User: The target is the molybdopterin synthase sulfur carrier subunit from Fervidicoccus, and the binder is a nanobody, numbered sequentially along its chain.

Target: MGADALKIRIRAFGLVKDLTGWDEKEEEVEDDLSVGELMRRIEFYYMRGARSEGLIVLVNGKRAPENQALKEGDEVAIIPPPSGG

Starting nanobody: QVQLVESGGGLVRPGGSLRLSCAASGSTFGINAMGWYRQAPGKQRELVARINDDGITFYADSVKGRFTISRDNAKNAVYLQMNSLKPEDTAVYYCNAGLRNRPLFAYWGQGTQVTVSS

Computed backbone of the complex, before any changes:
């Protein structure tokens, strides 16, 4: 049971796309991975250690708290914050 | 699949040191990054330190200057040298490992308790 992995789709926008080098990517993650931990892994593996603080993260079009668990088929959008003040 | 076994936890007085070890076994081909997380009671699990296979490291601000992560690629092992320990470092420490072919997927160990108390 417990499939080894959930499949999710990640979309990167703006400067996030520049940092990751891709605009869309399907990825596998373990069950019950939180949005916050996903972002830390993306920061480490795809953003060369650049901090992801302040990015807007949507799961299926809605803002997601850091502790929200990902589910099979989730679409995660990573959007840079609005510029300036 | 990959199995991770942590060791080196225990009880230590404030200011003391501990060295955690984590060994990976099983289908370890392609292990890319390894790291340490910790979880104190009532808190979310947090990243402590991470090191990839080319030696690039990351440390949480709360442990910089006190903790050092290192790895032995030949043994598929990662270590955390913890110096100047504080009561705030008390937590279960977990090893994790990522694979190249599933970069956002991680295997986790069962954890080792570290308690810093007088």
């Amino acid at each position: 049971m417990g499939a080894d992995a959930l499949k999710i789709r990640i979309r990167a926008f703006g400067l996030v796309k520049d940092l990751t080098g891709w605009d869309e990517k399907e990825e596998e993650v373990e069950d019950d991975l939180s949005v916050g931990e996903l972002m830390r892994r993306i920061e480490f593996y795809y953003m060369r250690g650049a901090r992801s603080e302040g990015l807007i993260v949507l799961v299926n079009g809605k803002r997601a708290p850091e502790n929200q668990a990902l589910k099979e088929g989730d679409e995660v959008a990573i959007i840079p914050p609005p510029s300036g003040g | 699949q990959v199995q991770l076994v942590e060791s080196g936890g225990g009880l230590v007085r404030p200011g003391g040191s501990l060295r955690l070890s984590c060994a990976a076994s099983g289908s370890t081909f392609g292990i890319n990054a390894m790291g340490w997380y910790r979880q104190a009671p009532g808190k979310q699990r947090e990243l402590v330190a991470r090191i990839n296979d080319d030696g690039i490291t990351f440390y949480a601000d709360s442990v910089k200057g006190r903790f050092t992560i290192s790895r032995d690629n030949a043994k598929n092992a990662v270590y955390l040298q913890m110096n100047s320990l504080k009561p705030e470092d008390t937590a279960v420490y977990y090893c994790n490992a990522g694979l190249r072919n599933r970069p956002l997927f991680a295997y986790w160990g069962q954890g080792t308790q570290v308690t810093v108390s007088s």

What is the site like?

Advisor: It spans a helical stretch of the target, including E37, R40, R41, F44, Y45 and Y46, and neighboring strands carrying A5 and E27 to E30. Charged side chains mingle with hydrophobic ones. Structures and outcomes here are all computed, so every binding verdict is a prediction from a modeled interface.

User: The starting nanobody is our reference, and each step mutates the best design so far. Estimate what L to W at position 104 and F to Y at 105 do to binding.

Advisor: They likely impair it. In the binder's CDR3, L104 nestles among target E27, L38, R41, I42 and Y46, while F105 lies against A5 and E28 to E30. The variant has no reliable pose, so neither mutation can be singled out.

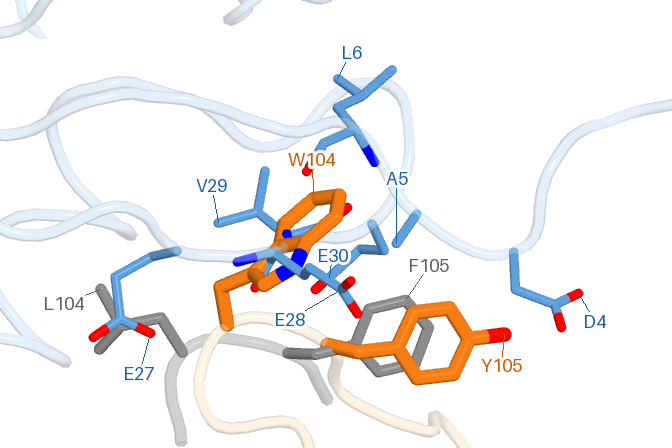
L to W at 104 and F to Y at 105 are overlaid on the earlier pose near target A5 and E27 to E30, with old side chains gray, new ones orange and target residues blue. Only one of the repeated predictions is pictured each time, with dashes for its possible hydrogen bonds; the text goes by what most predictions agree on, which may be fewer bonds.

User: What happens with R to E at position 102 and F to Y at 105?

Advisor: Predicted binding gets weaker. Binder R102 forms a salt bridge with target E28, which glutamate would plausibly repel, though the model cannot place this variant confidently.

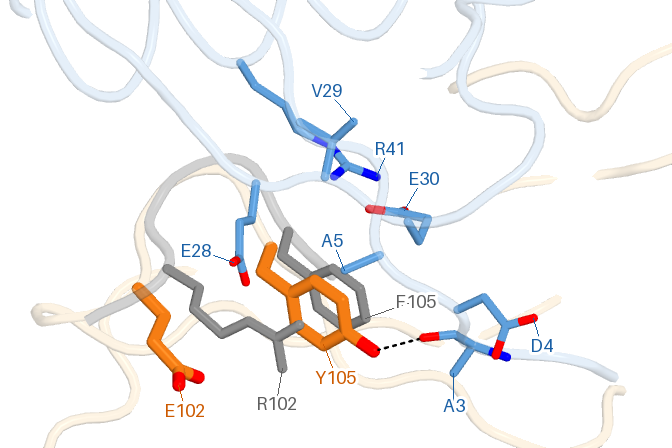
R to E at 102 and F to Y at 105 appear near target A5, E28 and E30.

User: Is a variant with N to D at position 96, G to A at 98 and R to Y at 102 a stronger or weaker candidate?

Advisor: Neither; it is predicted to be equivalent, so the reference stays. In CDR3, position 96 loses a faint contact with target R41, and 98 still grazes Y45. Binder Y102 rests against target E28, so packing may substitute for the salt bridge.

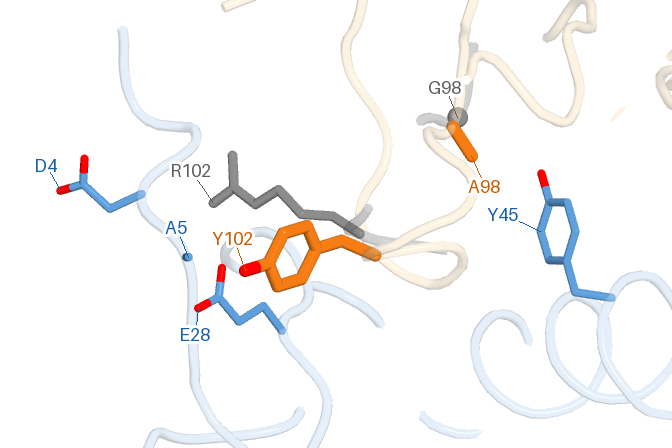
R to Y at 102 and G to A at 98 appear with target E28 and Y45.

User: Is R to Q at position 50, with F to Y at 105, deleterious?

Advisor: No, it is predicted to be advantageous and becomes the reference. CDR2 position 50 trades a salt bridge with target E37 for a hydrogen bond to R40, still touching F44. Binder framework residues Y37 and L47 also engage target R40, perhaps because a competing positive charge is gone. Binder Y105 keeps the phenylalanine's contacts, while L104 loses target L38. The two mutations share the credit.

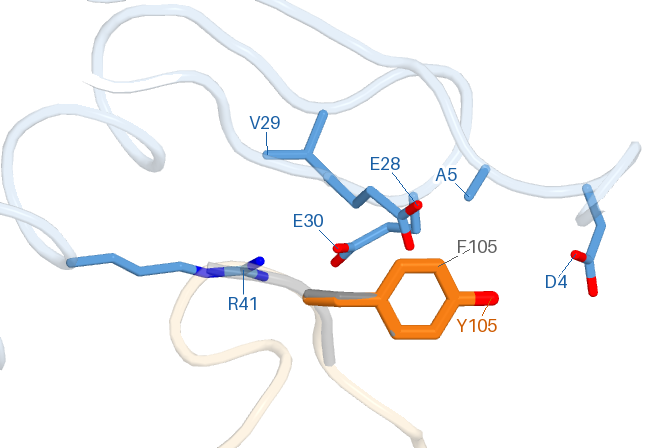
F to Y at 105 appears near target A5 and E28 to E30.

User: Do P to E at position 103 and L to M at 104 gain or lose affinity?

Advisor: They lose a great deal of predicted affinity, and no dependable pose emerges. Binder P103 lies against target Y45. Replacing rigid proline and branched leucine with flexible side chains may unsettle the loop.

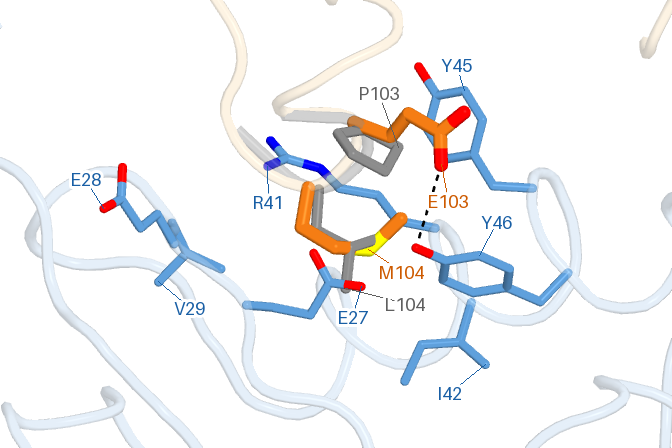
P to E at 103 and L to M at 104 appear near target R41, Y45 and Y46.

User: Do G to S at position 98, R to K at 102 and Y to E at 105 hold the target more firmly?

Advisor: No, less firmly in the prediction. Binder S98 gains target Y45, but K102 drops the salt bridge, and E105 replaces ring packing with a negative charge beside target E28, which likely repels it. Binder framework W108 also loses its hydrogen bond to target E30.

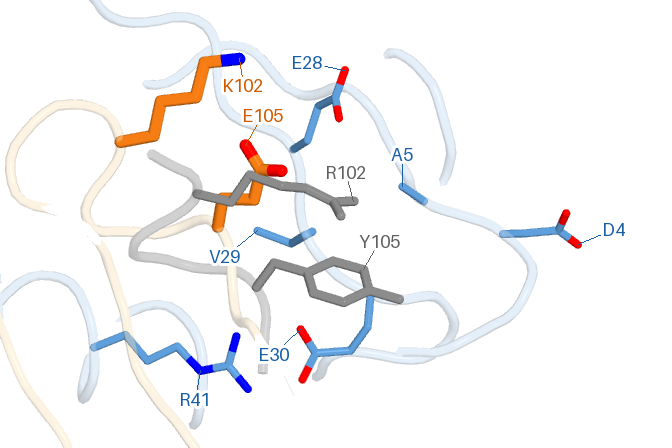
Y to E at 105 and R to K at 102 appear near target E28 and E30.

User: Estimate the effect of P to A at position 103, L to I at 104 and A to V at 106.

Advisor: They likely impair binding severely, leaving no trustworthy pose. Binder L104 and A106 make backbone hydrogen bonds to target R41 and E30, respectively. Side chains that branch next to the backbone might disturb that geometry, as might losing the proline.

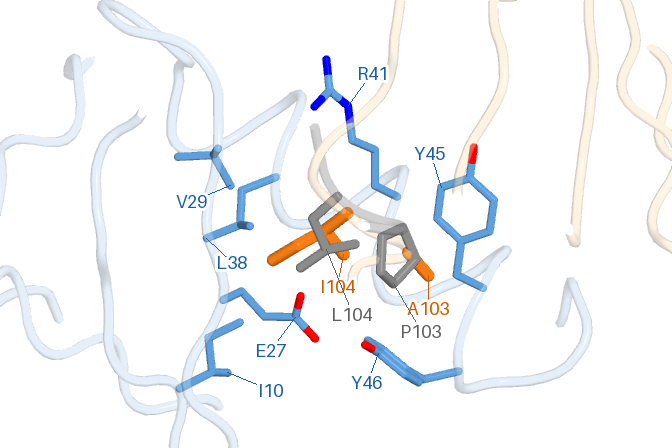
L to I at 104 and P to A at 103 appear near target L38, R41 and Y45.

User: What happens with F to R at position 58 and L to F at 104?

Advisor: Predicted binding gets much weaker, with placement uncertain. The binder's F58, in CDR2, touches target F44 and R51, so arginine could both forfeit ring packing and meet a like charge. The mutation at 104 may also contribute.

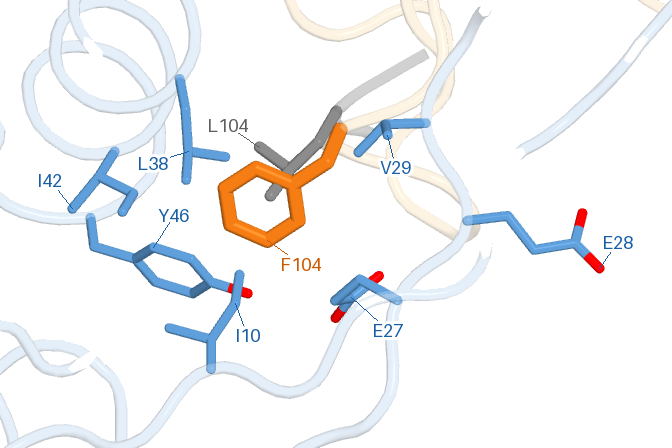
L to F at 104 appears near target L38, I42 and Y46.

User: Stronger or weaker with I to V at position 56, T to S at 57 and L to F at 104?

Advisor: Weaker, the prediction suggests, again without a settled pose. Binder I56 and T57 only brush target F44 and change conservatively, so suspicion falls on replacing the well-enclosed L104.

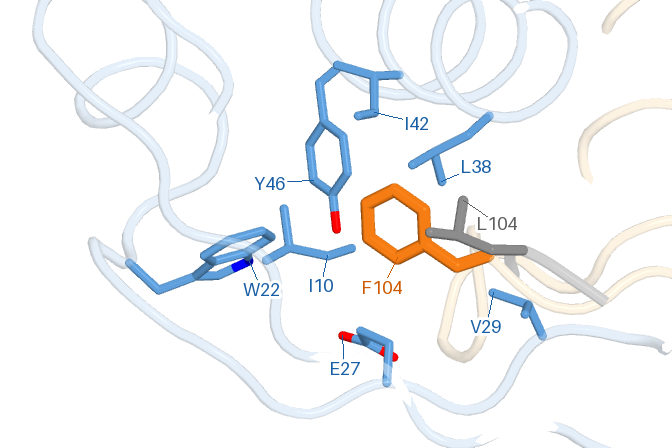
L to F at 104 appears among target I10, V29, L38 and I42.

User: Are N to S at position 52, I to F at 56 and Y to N at 105 deleterious?

Advisor: Yes, they are predicted to be. In CDR2, S52 keeps target F44, F56 contacts F44 and R48, and D54 gains a salt bridge to R48. But the smaller binder N105 loses target A5 and E30, and binder A106 and W108 lose their hydrogen bonds to E30. Losses along the strand seem to outweigh the gains.

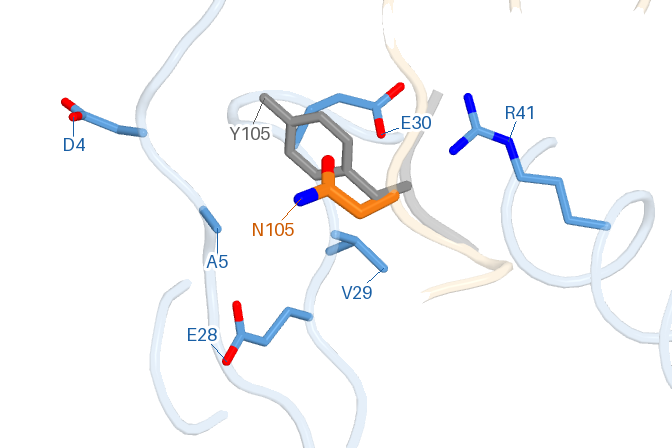
Y to N at 105 appears near target A5 and E28 to E30.

User: Does affinity rise or fall with I to R at position 56 and R to G at 102?

Advisor: Predicted affinity falls sharply. Glycine cannot bridge to target E28 and may loosen CDR3, while arginine adds charge near target F44. With no credible pose, the cause stays open.

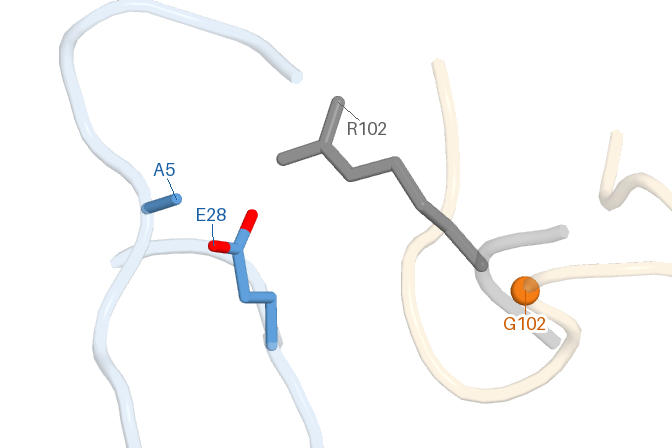
R to G at 102 appears with target A5 and E28.

User: Is the target bound more firmly with Q to R at position 50, R to N at 102 and Y to H at 105?

Advisor: No, far less firmly by prediction, and the pose is unresolved. This gives up the glutamine that bonds to target R40, removes the charge pairing with E28, and offers the strand a smaller, more polar ring. Any of these could matter.

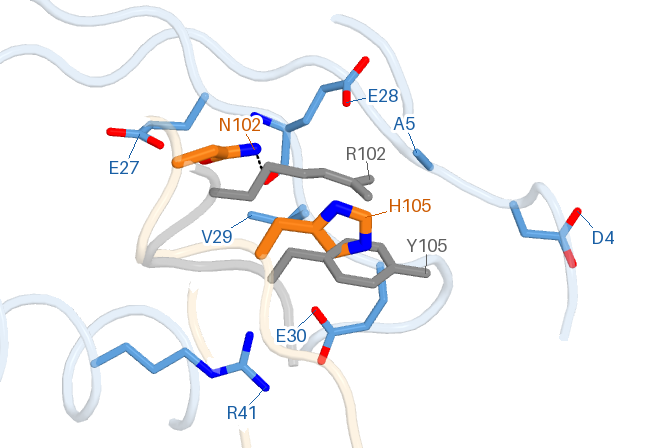
Y to H at 105 and R to N at 102 appear near target E28 to E30.

User: Estimate the effect of A to V at position 33 and F to M at 58.

Advisor: They likely maintain binding, and the reference stands. Binder V33, in CDR1, meets target F44, and M58 keeps F44 but loses R51. Binder L104 regains target L38, while binder Y37 loses its hydrogen bond to R40. The exchanges seem to balance.

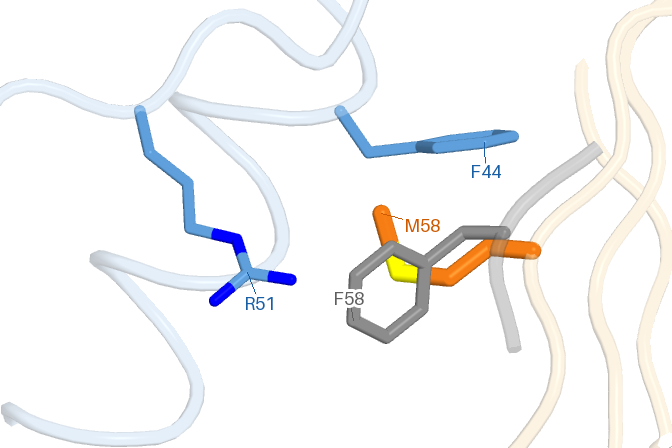
F to M at 58 appears with target F44 and R51.

User: What happens with A to L at position 33, L to V at 104 and Y to R at 105?

Advisor: Predicted binding gets far weaker, with no convincing placement. Valine may underfill the space by target I42 and Y46, and arginine sacrifices ring packing, despite the acidic target residues nearby. The part played by position 33 is unclear.

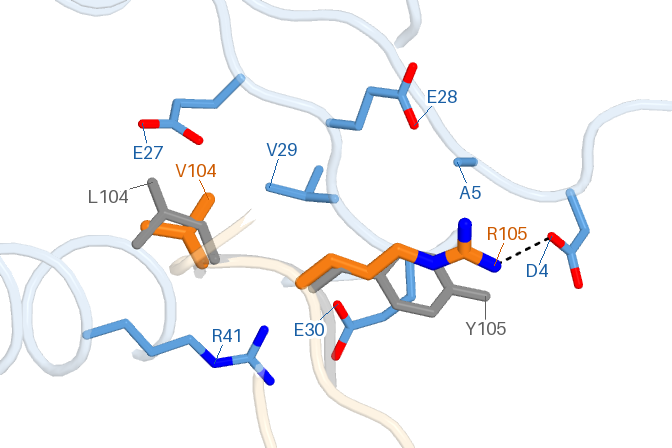
L to V at 104 and Y to R at 105 appear near target E27 to E30 and R41.

User: Stronger or weaker with N to F at position 32 and L to W at 104?

Advisor: It is predicted to be weaker. Binder F32, in CDR1, goes from asparagine's grazing contact to packing against target F44 and Y45. Binder W104 keeps leucine's contacts and adds target I10, V29 and L38, but W108 loses its hydrogen bond to E30. A large ring can evidently fit, perhaps at a cost to its neighbors.

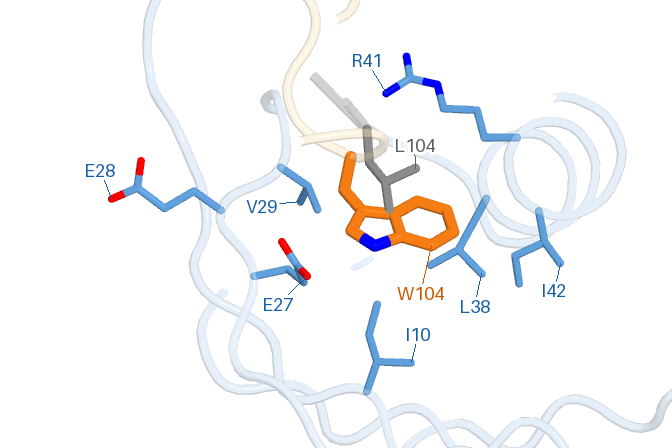
L to W at 104 appears among target I10, V29, L38 and I42.

User: Are A to G at position 33, Q to L at 50 and R to S at 102 deleterious?

Advisor: Yes, according to the prediction. Binder L50 keeps target F44, but its side chain cannot hydrogen-bond to R40, and binder Y37 loses its bond there too. Binder S102 only skims target E27 and E28, and G33 loses F44. The missing polar contacts probably matter.

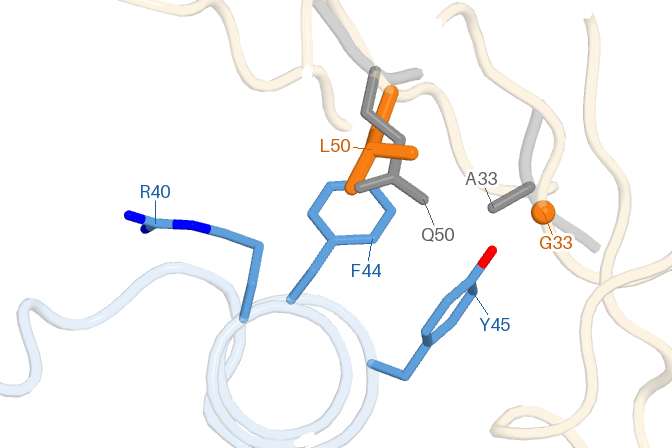
Q to L at 50 and A to G at 33 appear with target R40, F44 and Y45.

User: Do A to Q at position 33, N to G at 52 and G to I at 98 gain or lose affinity?

Advisor: They gain predicted affinity, giving a new reference. Binder Q33 lies against target F44 as G52 lets go of it, and I98 reaches target R41, whose long aliphatic stem suits a hydrophobic partner. In the framework, Q44 now touches target N67 and W108 leans on E30. Better filling along the helix may explain it, though no mutation is isolated.

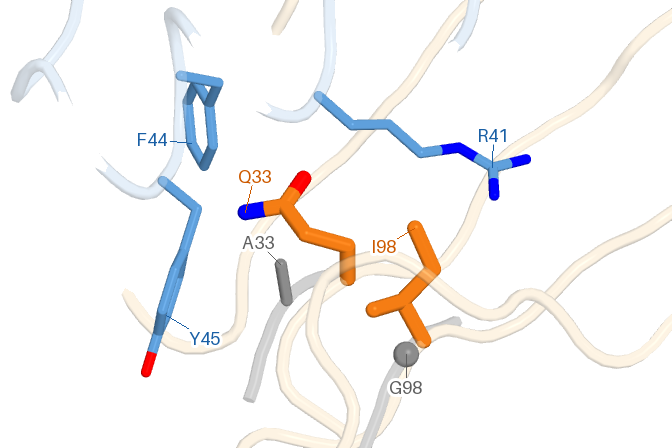
A to Q at 33 and G to I at 98 appear with target R41, F44 and Y45.

User: Is the hold firmer with I to S at position 56 and R to P at 100?

Advisor: Yes, firmer in the model, so this becomes the reference. Binder S56 now brushes target F44, P100 grazes Y45 as arginine does, and binder Q44 loses target N67. These contacts don't explain the gain; proline might stiffen CDR3.

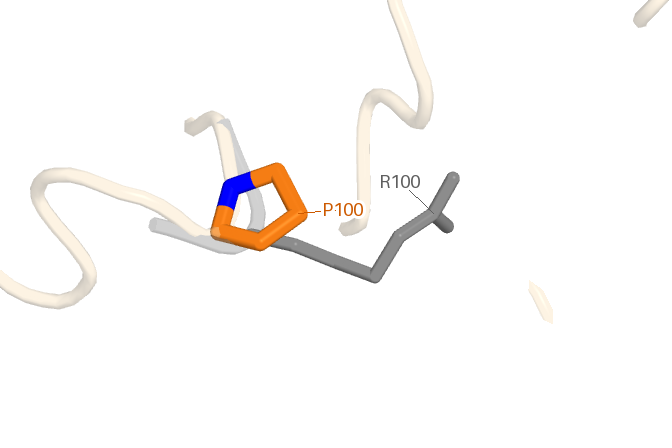
R to P at 100 appears with no target residue close enough to draw.

User: Estimate the effect of N to E at position 32, I to V at 98 and Y to L at 105.

Advisor: They likely impair binding greatly, and the pose becomes unreliable. The binder gains a charge near target Y45, shortens the side chain touching R41 and loses its ring against the strand. Their shares cannot be separated.

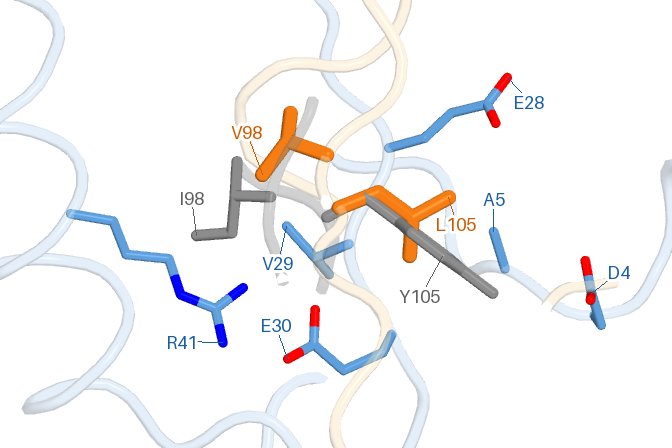
Y to L at 105 and I to V at 98 appear near target E28 to E30 and R41.

User: Which design is best overall?

Advisor: The reference carrying Q33, Q50, G52, S56, I98, P100 and Y105. It is predicted to bind far better than the start, with moderate confidence in its interface.

Final nanobody: QVQLVESGGGLVRPGGSLRLSCAASGSTFGINQMGWYRQAPGKQRELVAQIGDDGSTFYADSVKGRFTISRDNAKNAVYLQMNSLKPEDTAVYYCNAILPNRPLYAYWGQGTQVTVSS

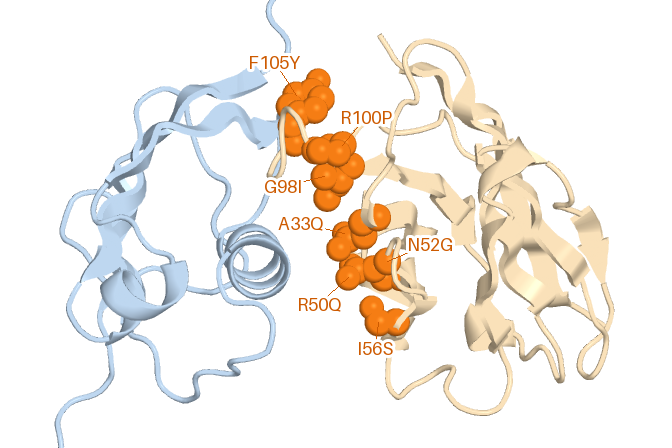
The final complex shows the target pale blue, the binder pale orange and the mutated side chains as orange spheres.

User: What does this target want from a binder?

Advisor: The predictions favor a CDR3 spanning helix and strand. Binder P103 lies on target Y45, leucine at 104 sits among L38, R41, I42 and Y46, and tyrosine or phenylalanine at 105 covers A5 and E28 to E30. Binder A106 and W108 hydrogen-bond to target E30, and R102 pairs with E28, though tyrosine seems tolerable at 102.

Along the helix, they favor neutral hydrogen-bonding partners for target R40, namely binder Q50 and Y37, with Q33 against target F44 and hydrophobic I98 against R41. Proline at 100 and small residues at 52 and 56 accompany predicted gains.

They disfavor replacing binder L104, putting anything but phenylalanine or tyrosine at 105, placing acids beside target E28, and adding contacts at the expense of the hydrogen bonds to E30. Because every step combines mutations, these preferences remain inferences.